User: The target is a DUF4262 domain-containing protein from Sphingomonadales.

Target sequence: MSDTETNTDAPLPGPDPQMAKAIVDHVAEHGCAVVNVPDPGVPDRSFSFSVGFEANVGQPEVLVYGLDKDLAQSIINEVFRQCRDENLELGDGQKINNLIDGYECMARMIDDPRARLTHFGLAAWYLREEQGKVLKRACQIAWPDPETRVYPWEKGCGEDIVEWQIGLYPRGGPK

Starting nanobody, numbered sequentially rather than by an antibody scheme: QVQLQESGGGLVQAGGSLRLSCAASGNNLRNKITGWYRQAPGKEREFVAAIVGTNLISYADSVKGRFTISRDNAKNTVYLQMNSLKPEDTAVYYCASGEEKYWGQGTQVTVSS

Predicted structure:
Amino acid sequence: MSDTETNTDAPLPGPDPQMAKAIVDHVAEHGCAVVNVPDPGVPDRSFSFSVGFEANVGQPEVLVYGLDKDLAQSIINEVFRQCRDENLELGDGQKINNLIDGYECMARMIDDPRARLTHFGLAAWYLREEQGKVLKRACQIAWPDPETRVYPWEKGCGEDIVEWQIGLYPRGGPK
Amino acid sequence: QVQLQESGGGLVQAGGSLRLSCAASGNNLRNKITGWYRQAPGKEREFVAAIVGTNLISYADSVKGRFTISRDNAKNTVYLQMNSLKPEDTAVYYCASGEEKYWGQGTQVTVSS
């Protein structure tokens, strides 16, 4: 059940019509779309997020922070394939292999509804248009420090890695 | 299968510079973690630097500020620029890609005092 007063303040509604068509067409053809959002004021940092996971494979939408857009797109597309073809279920602490050769990743749930709305606006718009549902689940695919191979919430992760990979998930490890 | 070829090693005086190259054939390095490791005689192989994608780079503390890793995707090559070399940097340097599954044959770096 949505809070219509909070959720209907529409000064920033869905995408312009050309972007809307492109997303809908791409999701229809491929099962999901990937959107890259540069971080304003921080050169070379961006995040990428999915559109279509909830609608087409019944899993939370996914986000990757801090990796270049081409790699992030490859990661998100492979997570989608694993959900579709290998019954991957995305939950807090779920380890995911084969996203980057030589590198394990982990799903972390984004529990803050404001963080979900701020970062997944197009995905929320898409789910409402396709199924009349409010987006309530999203996760971030966390990647470990390349040297120490520990995650941002673990002892030993470099401070530069923690600062670069903005965590939208709760502080501390998965539950 | 990936074939990795290191080059650029040699003998250099302390304070000098060398640039190592790791050229890959067969497979694209873009979607792989690629790194440099080194092994001095009688010691375990140790991490030097790694690059993931185009913008994620990590260095061992012992080389920060002196070494720079980079990638040229058009040449499918990863580089290690080594400046302010010290005798302690003497080792065989190896390039590795993936889960350290693909290694080059190594290139000797010798830093004289």
């Amino acid at each position: 059940m949505s809070d219509t007063e909070t959720n209907t303040d529409a000064p920033l509604p869905g995408p312009d019509p050309q972007m809307a068509k492109a997303i809908v067409d791409h999701v229809a053809e491929h099962g999901c779309a990937v959107v890259n959002v540069p971080d304003p004021g921080v050169p070379d940092r961006s995040f990428s997020f999915s559109v279509g996971f909830e609608a087409n494979v019944g899993q939370p939408e996914v986000l990757v922070y801090g990796l270049d857009k081409d790699l992030a797109q490859s990661i998100i597309n492979e997570v989608f394939r694993q959900c579709r073809d290998e019954n991957l279920e995305l939950g807090d602490g779920q380890k995911i292999n084969n996203l980057i050769d030589g590198y394990e990743c982990m799903a972390r749930m984004i529990d803050d509804p404001r963080a979900r709305l701020t970062h997944f606006g197009l995905a929320a718009w898409y789910l409402r248009e396709e199924q009349g549902k409010v987006l309530k689940r999203a996760c971030q695919i966390a990647w470990p420090d390349p040297e120490t191979r520990v995650y941002p919430w673990e002892k030993g992760c470099g401070e530069d890695i923690v600062e670069w990979q903005i965590g939208l998930y709760p502080r501390g490890g998965p539950k | 299968q990936v074939q990795l070829q290191e080059s650029g090693g040699g003998l250099v005086q302390a304070g000098g510079s060398l640039r190592l190259s790791c050229a890959a054939s067969g497979n694209n390095l873009r979607n792989k973690i690629t790194g440099w490791y080194r092994q001095a005689p009688g010691k375990e192989r140790e991490f030097v630097a790694a690059i993931v994608g185009t913008n994620l780079i990590s260095y061992a503390d012992s080389v920060k500020g002196r070494f720079t890793i980079s990638r040229d995707n058009a040449k499918n090559t990863v580089y290690l620029q080594m400046n302010s070399l010290k005798p302690e940097d003497t080792a065989v340097y190896y390039c590795a890609s993936g889960e350290e599954k693909y290694w080059g044959q190594g290139t000797q770096v010798t830093v004289s005092s």

The structures, and whether each change helps, harms or preserves binding, are computed rather than measured.

The first substitution is R30I in CDR1, where the binder's Arg30 forms a salt bridge with the target's Asp70. Should this variant be considered a downgrade from the starting design?

Reply: No, it is predicted to be a large upgrade, and it becomes the working design. Ile30 rests against the target's Asp70 and Leu71. The binder's Val52 also reaches that leucine, while its Lys32 loses a salt bridge and its Ile33 rearranges its contacts. A compact hydrophobic side chain probably gains more by covering Leu71 than a flexible arginine gains by pairing charges.

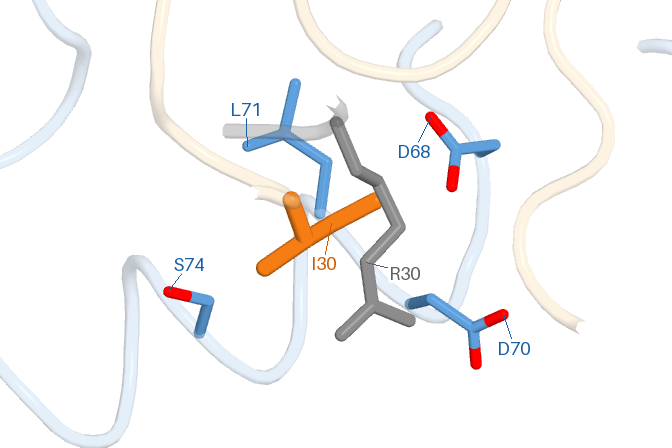
R30I, with the old side chain gray, the new one orange, and target residues Asp68, Asp70, Leu71 and Ser74 blue. Each close-up shows one of several predicted models, with close polar atoms joined by dashes; a bond that most other predictions lack is treated as absent in the text.

User: In CDR3, the binder's Gly98 only grazes the target's Asp101. After G98R, does the binder bind more or less avidly?

Reply: Far less avidly, by the prediction, so the substitution is dropped. No reliable binding arrangement emerges, leaving no contacts to explain the result. The much larger side chain may be hard to accommodate in this particular design.

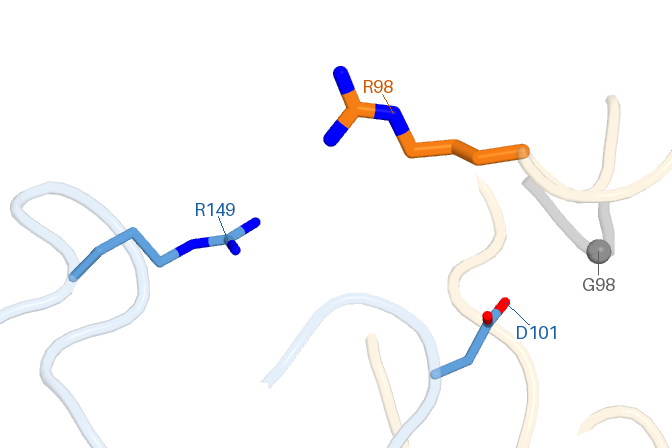
G98R laid onto the earlier design's pose, near target residues Asp101 and Arg149.

User: The binder's Glu99 hydrogen-bonds with the target's Asp101 and Gly102, though it lies against that aspartate's like charge. Would E99S together with G98R be a gain or a loss for binding?

Reply: A large predicted loss, and neither is kept. The model again cannot place the binder with confidence. Since G98R alone already fares badly, this says little about serine at position 99, except that it offers no rescue.

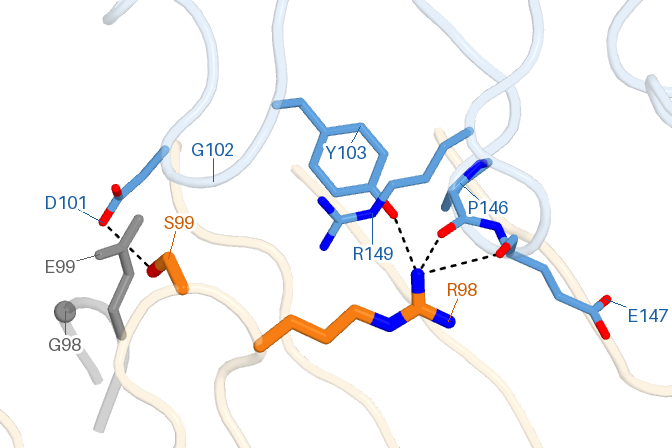
E99S and G98R, with target residues including Asp101, Gly102, Glu147 and Arg149.

User: In CDR2, the binder's Val52 sits against the target's Leu71 and Ile100. Would you expect V52L to destabilise the complex?

Reply: No, predicted stability stays about the same, and the working design keeps valine. Leu52 touches the same two residues, suggesting that this hydrophobic patch accepts either side chain. Elsewhere, the binder's Lys32 and Glu99 gain salt bridges while its Ile33 and Thr54 each lose a hydrogen bond, changes that may cancel out.

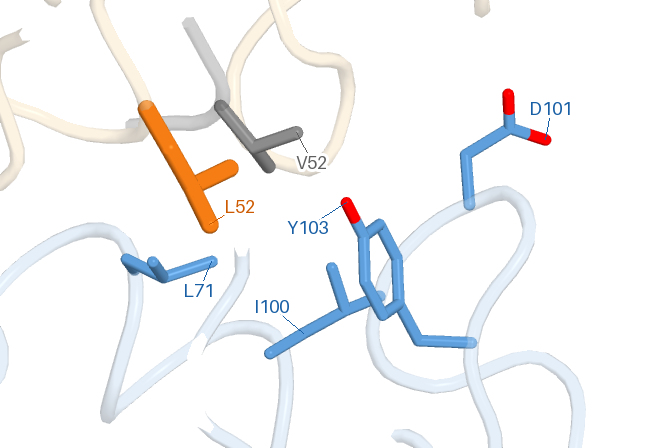
V52L beside target residues Leu71, Ile100, Asp101 and Tyr103.

User: Another variant pairs V52A, at that same patch, with I57A, where the binder's Ile57 just brushes the target's Pro146 and Glu147. Is it a downgrade from the working design?

Reply: Yes, a severe downgrade in the prediction, with no dependable pose, so it is set aside. Alanine may be too short to cover the target's Leu71 and Ile100, but losing Ile57 could also unsettle the binder's loop. The two effects cannot be separated.

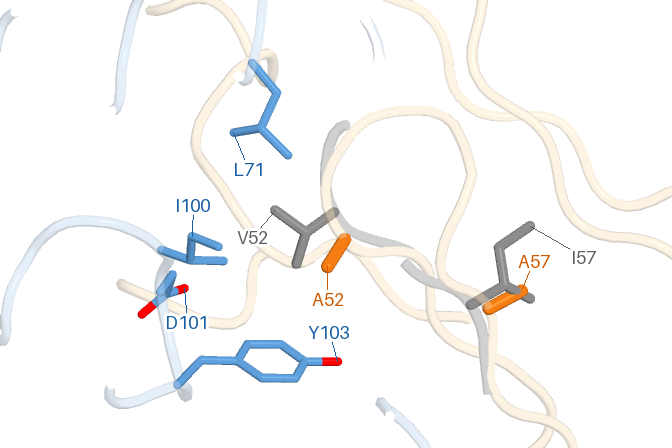
V52A and I57A laid onto the earlier design's pose, with target residues Leu71, Ile100, Asp101 and Tyr103.

User: The binder's Thr54 lies against the target's Asp68 and hydrogen-bonds to it through both backbone and side chain. Is binding more or less avid after T54N?

Reply: Much less avid, the model suggests, so threonine stays. There is no trustworthy structure to inspect. Asparagine can also form hydrogen bonds, so the difficulty may lie in its different shape and reach.

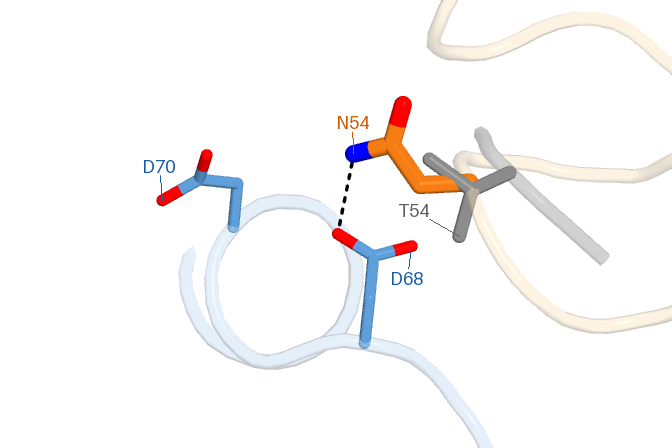
T54N near target residues Asp68 and Asp70.

User: Take V52L and G98R together, replacing the valine against the target's Leu71 and Ile100 and the glycine near its Asp101. Would that be a gain or a loss?

Reply: A predicted gain, and both join R30I in the working design. Leu52 keeps the hydrophobic contacts. Arg98 hydrogen-bonds to the target's Tyr103 and the backbone of its Pro146, and forms a salt bridge with its Glu147. Among other shifts, the binder's Lys32 regains its salt bridge to the target's Asp101, and its Ile30 reaches the target's Ser74.

Alone, V52L is neutral and G98R very harmful, so the benefit belongs to the pair. Perhaps leucine seats the binder slightly differently, letting arginine reach its partners.

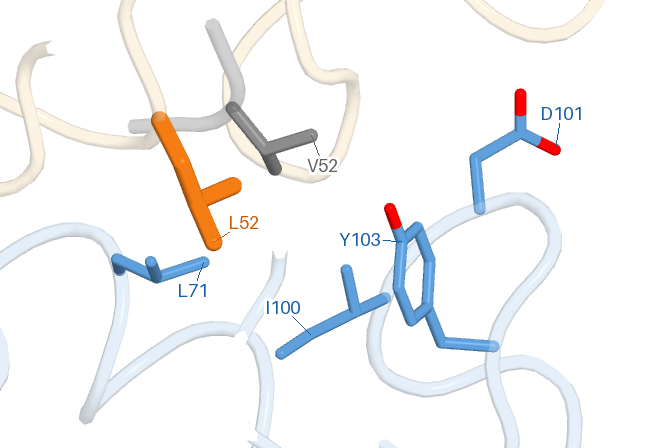
V52L in the paired variant, with target residues Leu71, Ile100, Asp101 and Tyr103.

User: The binder's Thr34, in CDR1, has no lasting contact with the target. Would you expect T34I to destabilise the complex?

Reply: No, the complex is predicted to be stabilised, and T34I is carried forward. Ile34 has no lasting target contact either, and the binder's Asn73 loses a hydrogen bond to the target's Asp68, so the contacts do not explain the gain. Better packing within the nanobody is one possibility.

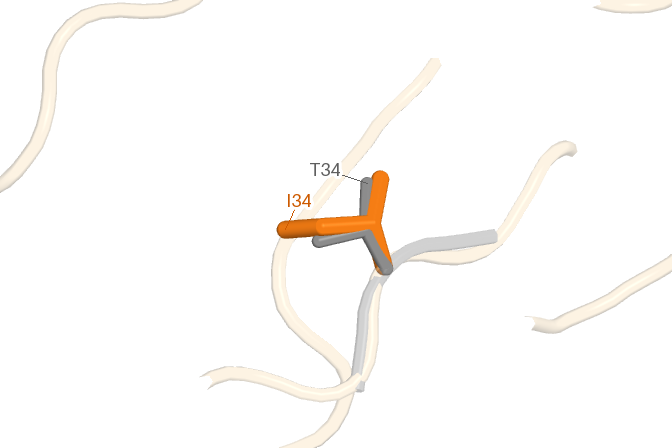
T34I, with no target residue close enough to be drawn.

User: The binder's Thr54 still meets the target's Asp68, while its Glu99 now touches the target's Asp101 and Gly102 and forms a salt bridge with Arg149. Should T54L with E99D count as a downgrade?

Reply: Yes, a large predicted downgrade, and the working design stands. Leu54 retains the packing and backbone hydrogen bond to Asp68. Asp99 loses the glutamate's contacts and sits near the negative charge of the target's Asp101. That points toward E99D, although this pair alone cannot settle the blame.

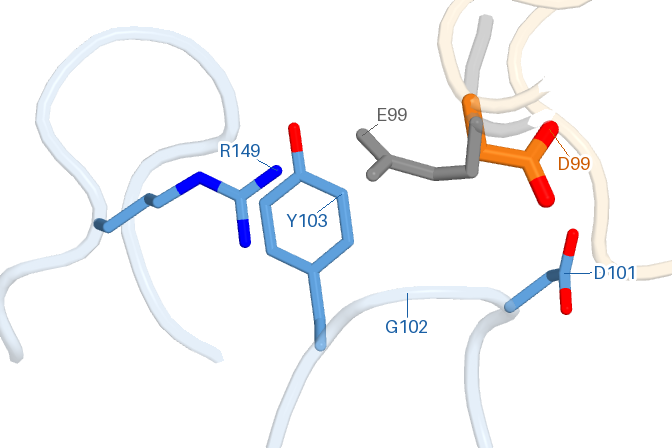
E99D in the paired variant, with target residues Asp101, Gly102, Tyr103 and Arg149.

User: The binder's Ile30 nestles against the target's Asp70, Leu71 and Ser74. After I30E, does the binder hold on more or less avidly?

Reply: Far less avidly, as modelled, so isoleucine remains. Glu30 still touches Asp70 and Leu71, even hydrogen-bonding to the leucine's backbone, but it brings a negative charge next to the aspartate. The binder's Asn73 also loses its hydrogen bond to Asp70. Repulsion and poorer hydrophobic cover probably outweigh the new bond.

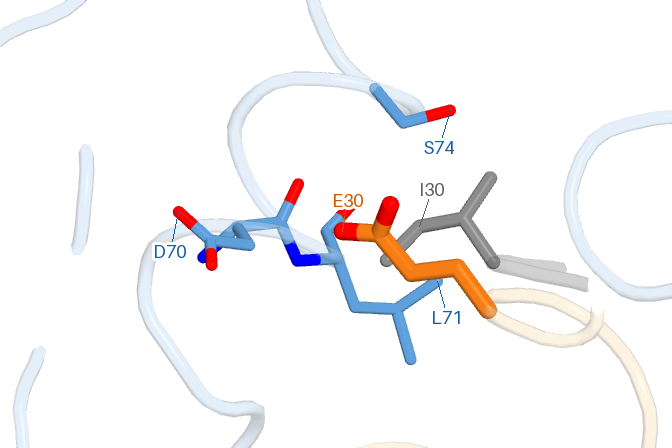
I30E beside target residues Asp70, Leu71 and Ser74.

User: What about I30Y at that same spot, combined with E99N, which replaces the partner of the target's Arg149? A gain or a loss?

Reply: A heavy computed loss, and neither is adopted. Tyr30 makes only glancing contact with the target's Leu71. Asn99 touches the target's Gly102 and hydrogen-bonds to the backbone of its Asp101, but has no salt bridge. A poorly fitting ring, the missing charge, or both could be responsible.

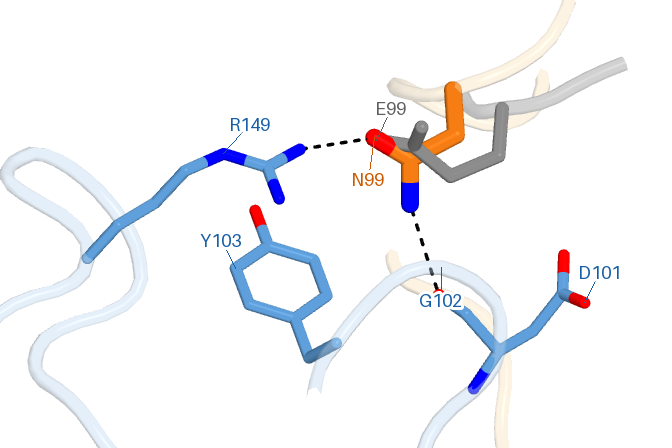
E99N with target residues Asp101, Gly102, Tyr103 and Arg149.

User: In CDR2, the binder's Leu56 leans on the target's Leu67 and Trp143. Is L56E likely to destabilise the complex?

Reply: Yes, the complex is expected to be strongly destabilised, so leucine is retained. The model finds no convincing placement. A plausible reason is that a carboxylate pays heavily for leaving water and gets little back from two hydrophobic side chains.

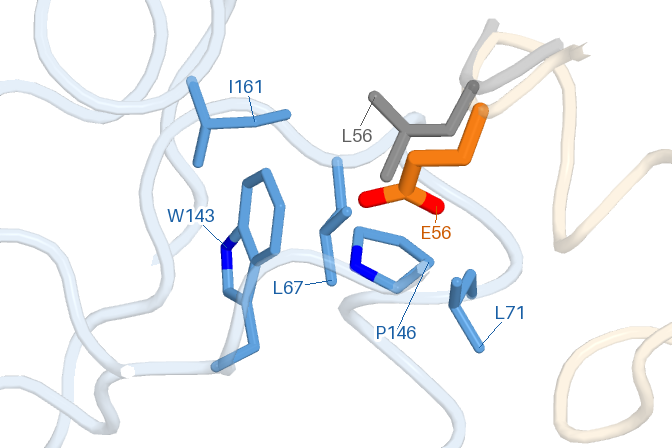
L56E laid onto the earlier design's pose, with target residues including Leu67, Trp143 and Pro146.

User: The binder's Leu52 covers the target's Leu71 and Ile100, and its Arg98 bonds with the target's Tyr103, Pro146 and Glu147. Would L52N with R98K be a step down?

Reply: Yes, a long step down in predicted binding, and both are discarded. The pose is too uncertain to read contacts from. Asparagine puts a polar group on a hydrophobic patch, while lysine keeps the charge but lacks arginine's spread of hydrogen-bond donors. Either could matter.

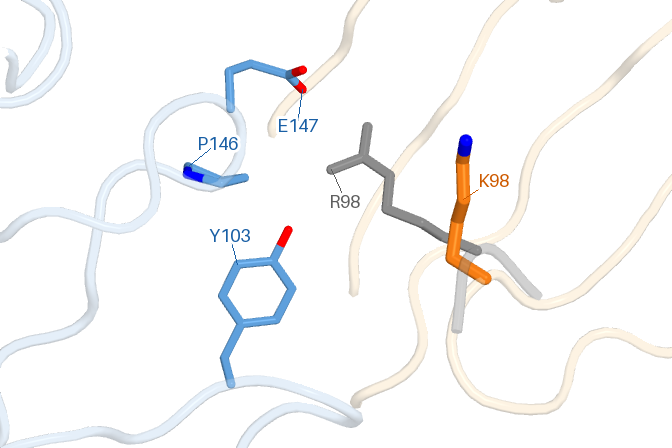
R98K laid onto the earlier design's pose, near target residues Tyr103, Pro146 and Glu147.

User: The binder's Asn55 hydrogen-bonds to the backbone of the target's Asp44 and Gly66. Does N55G make binding more or less avid?

Reply: Much less avid, according to the prediction, and Asn55 stays. No well-defined complex emerges. Glycine has no side chain to make those bonds and may also loosen CDR2.

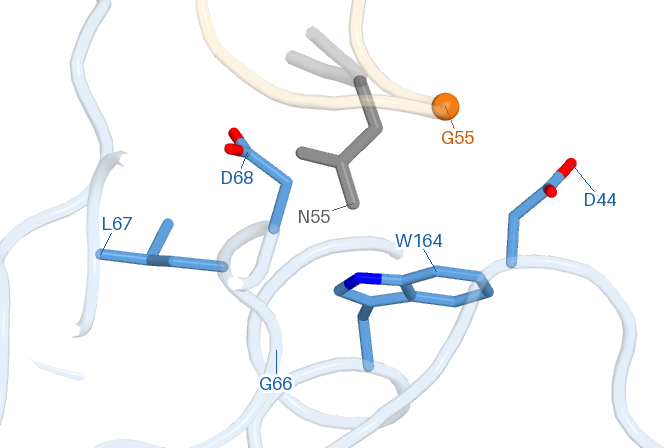
N55G laid onto the earlier design's pose, with target residues including Asp44, Gly66 and Asp68.

User: The binder's Asn31 shares a backbone-to-backbone hydrogen bond with the target's Asp101. Would N31D be a gain or a loss?

Reply: A large loss in the model, with no reliable pose, so it is not kept. Aspartate could in principle make the same backbone bond, which suggests that the trouble is its negative charge near Asp101.

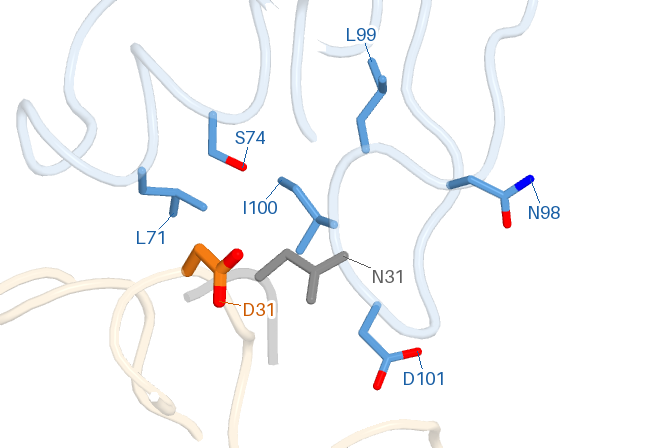
N31D with target residues including Asn98, Leu99, Ile100 and Asp101.

User: The binder's Lys32 lies along the target's Asp101 and forms a salt bridge with it. Would you expect K32Y to make the complex less stable?

Reply: Yes, predicted stability falls sharply, and lysine is kept. Tyr32 still touches Asp101, but the salt bridge is gone. Contact alone apparently cannot replace the positive charge.

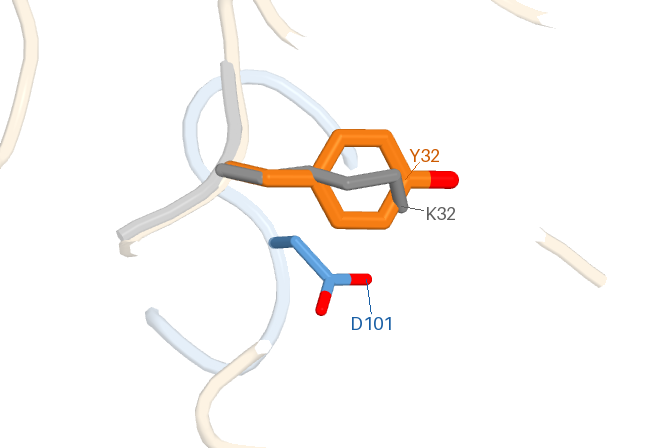
K32Y beside the target's Asp101.

User: K32H replaces the same salt-bridging lysine. Should that variant be considered a downgrade?

Reply: Yes, a large one by the prediction, so the working design is unchanged. His32 touches the target's Asp101 and hydrogen-bonds to it, but histidine is mostly uncharged at neutral pH. Together with the tyrosine result, this suggests that charge is what counts here.

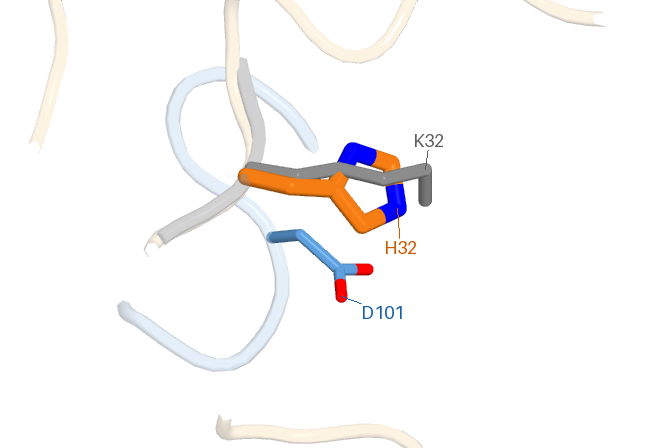
K32H beside the target's Asp101.

User: E99D on its own shortens the binder's glutamate that touches the target's Asp101 and Gly102 and pairs with its Arg149. Is binding then more or less avid?

Reply: Far less avid, as computed, so Glu99 stays. Asp99 loses those contacts and sits near the like charge of Asp101, and the binder's Arg98 loses its salt bridge with the target's Glu147. Aspartate seems too short to reach Arg149. This substitution could account for the earlier loss with T54L, whose own effect remains unknown.

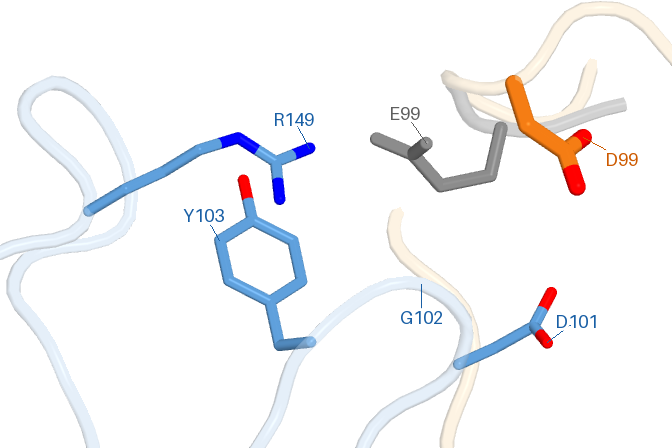
E99D with target residues Asp101, Gly102, Tyr103 and Arg149.

User: Which design comes out best overall?

Reply: The one carrying R30I, T34I, V52L and G98R. It is predicted to bind far better than the starting nanobody, and its interface is modelled with confidence.

Its sequence: QVQLQESGGGLVQAGGSLRLSCAASGNNLINKIIGWYRQAPGKEREFVAAILGTNLISYADSVKGRFTISRDNAKNTVYLQMNSLKPEDTAVYYCASREEKYWGQGTQVTVSS

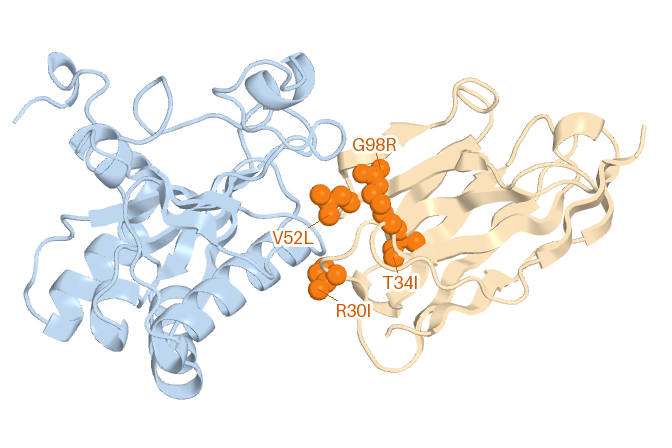
The whole final complex, with the target pale blue, the binder pale orange and the side chains that differ from the start as orange spheres.

User: What does this target want from a binder?

Reply: The predictions favor aliphatic side chains on its hydrophobic patches: the binder's Ile30 on the target's Leu71, Leu52 on the target's Leu71 and Ile100, and Leu56 on the target's Leu67 and Trp143.

Around these, they favor complementary charges with enough reach: the binder's Lys32, Arg98 and Glu99 pair with the target's Asp101, Glu147 and Arg149, respectively. Among these variants, Arg98 helps only alongside Leu52. The predictions also favor keeping the binder's hydrogen-bonding Asn31, Thr54 and Asn55, and placing isoleucine at position 34 despite its lack of steady target contact.

They argue against acidic residues at binder positions 30, 31 and 56, removing the charge at 32, asparagine at 54, glycine at 55, and shortening the glutamate at 99.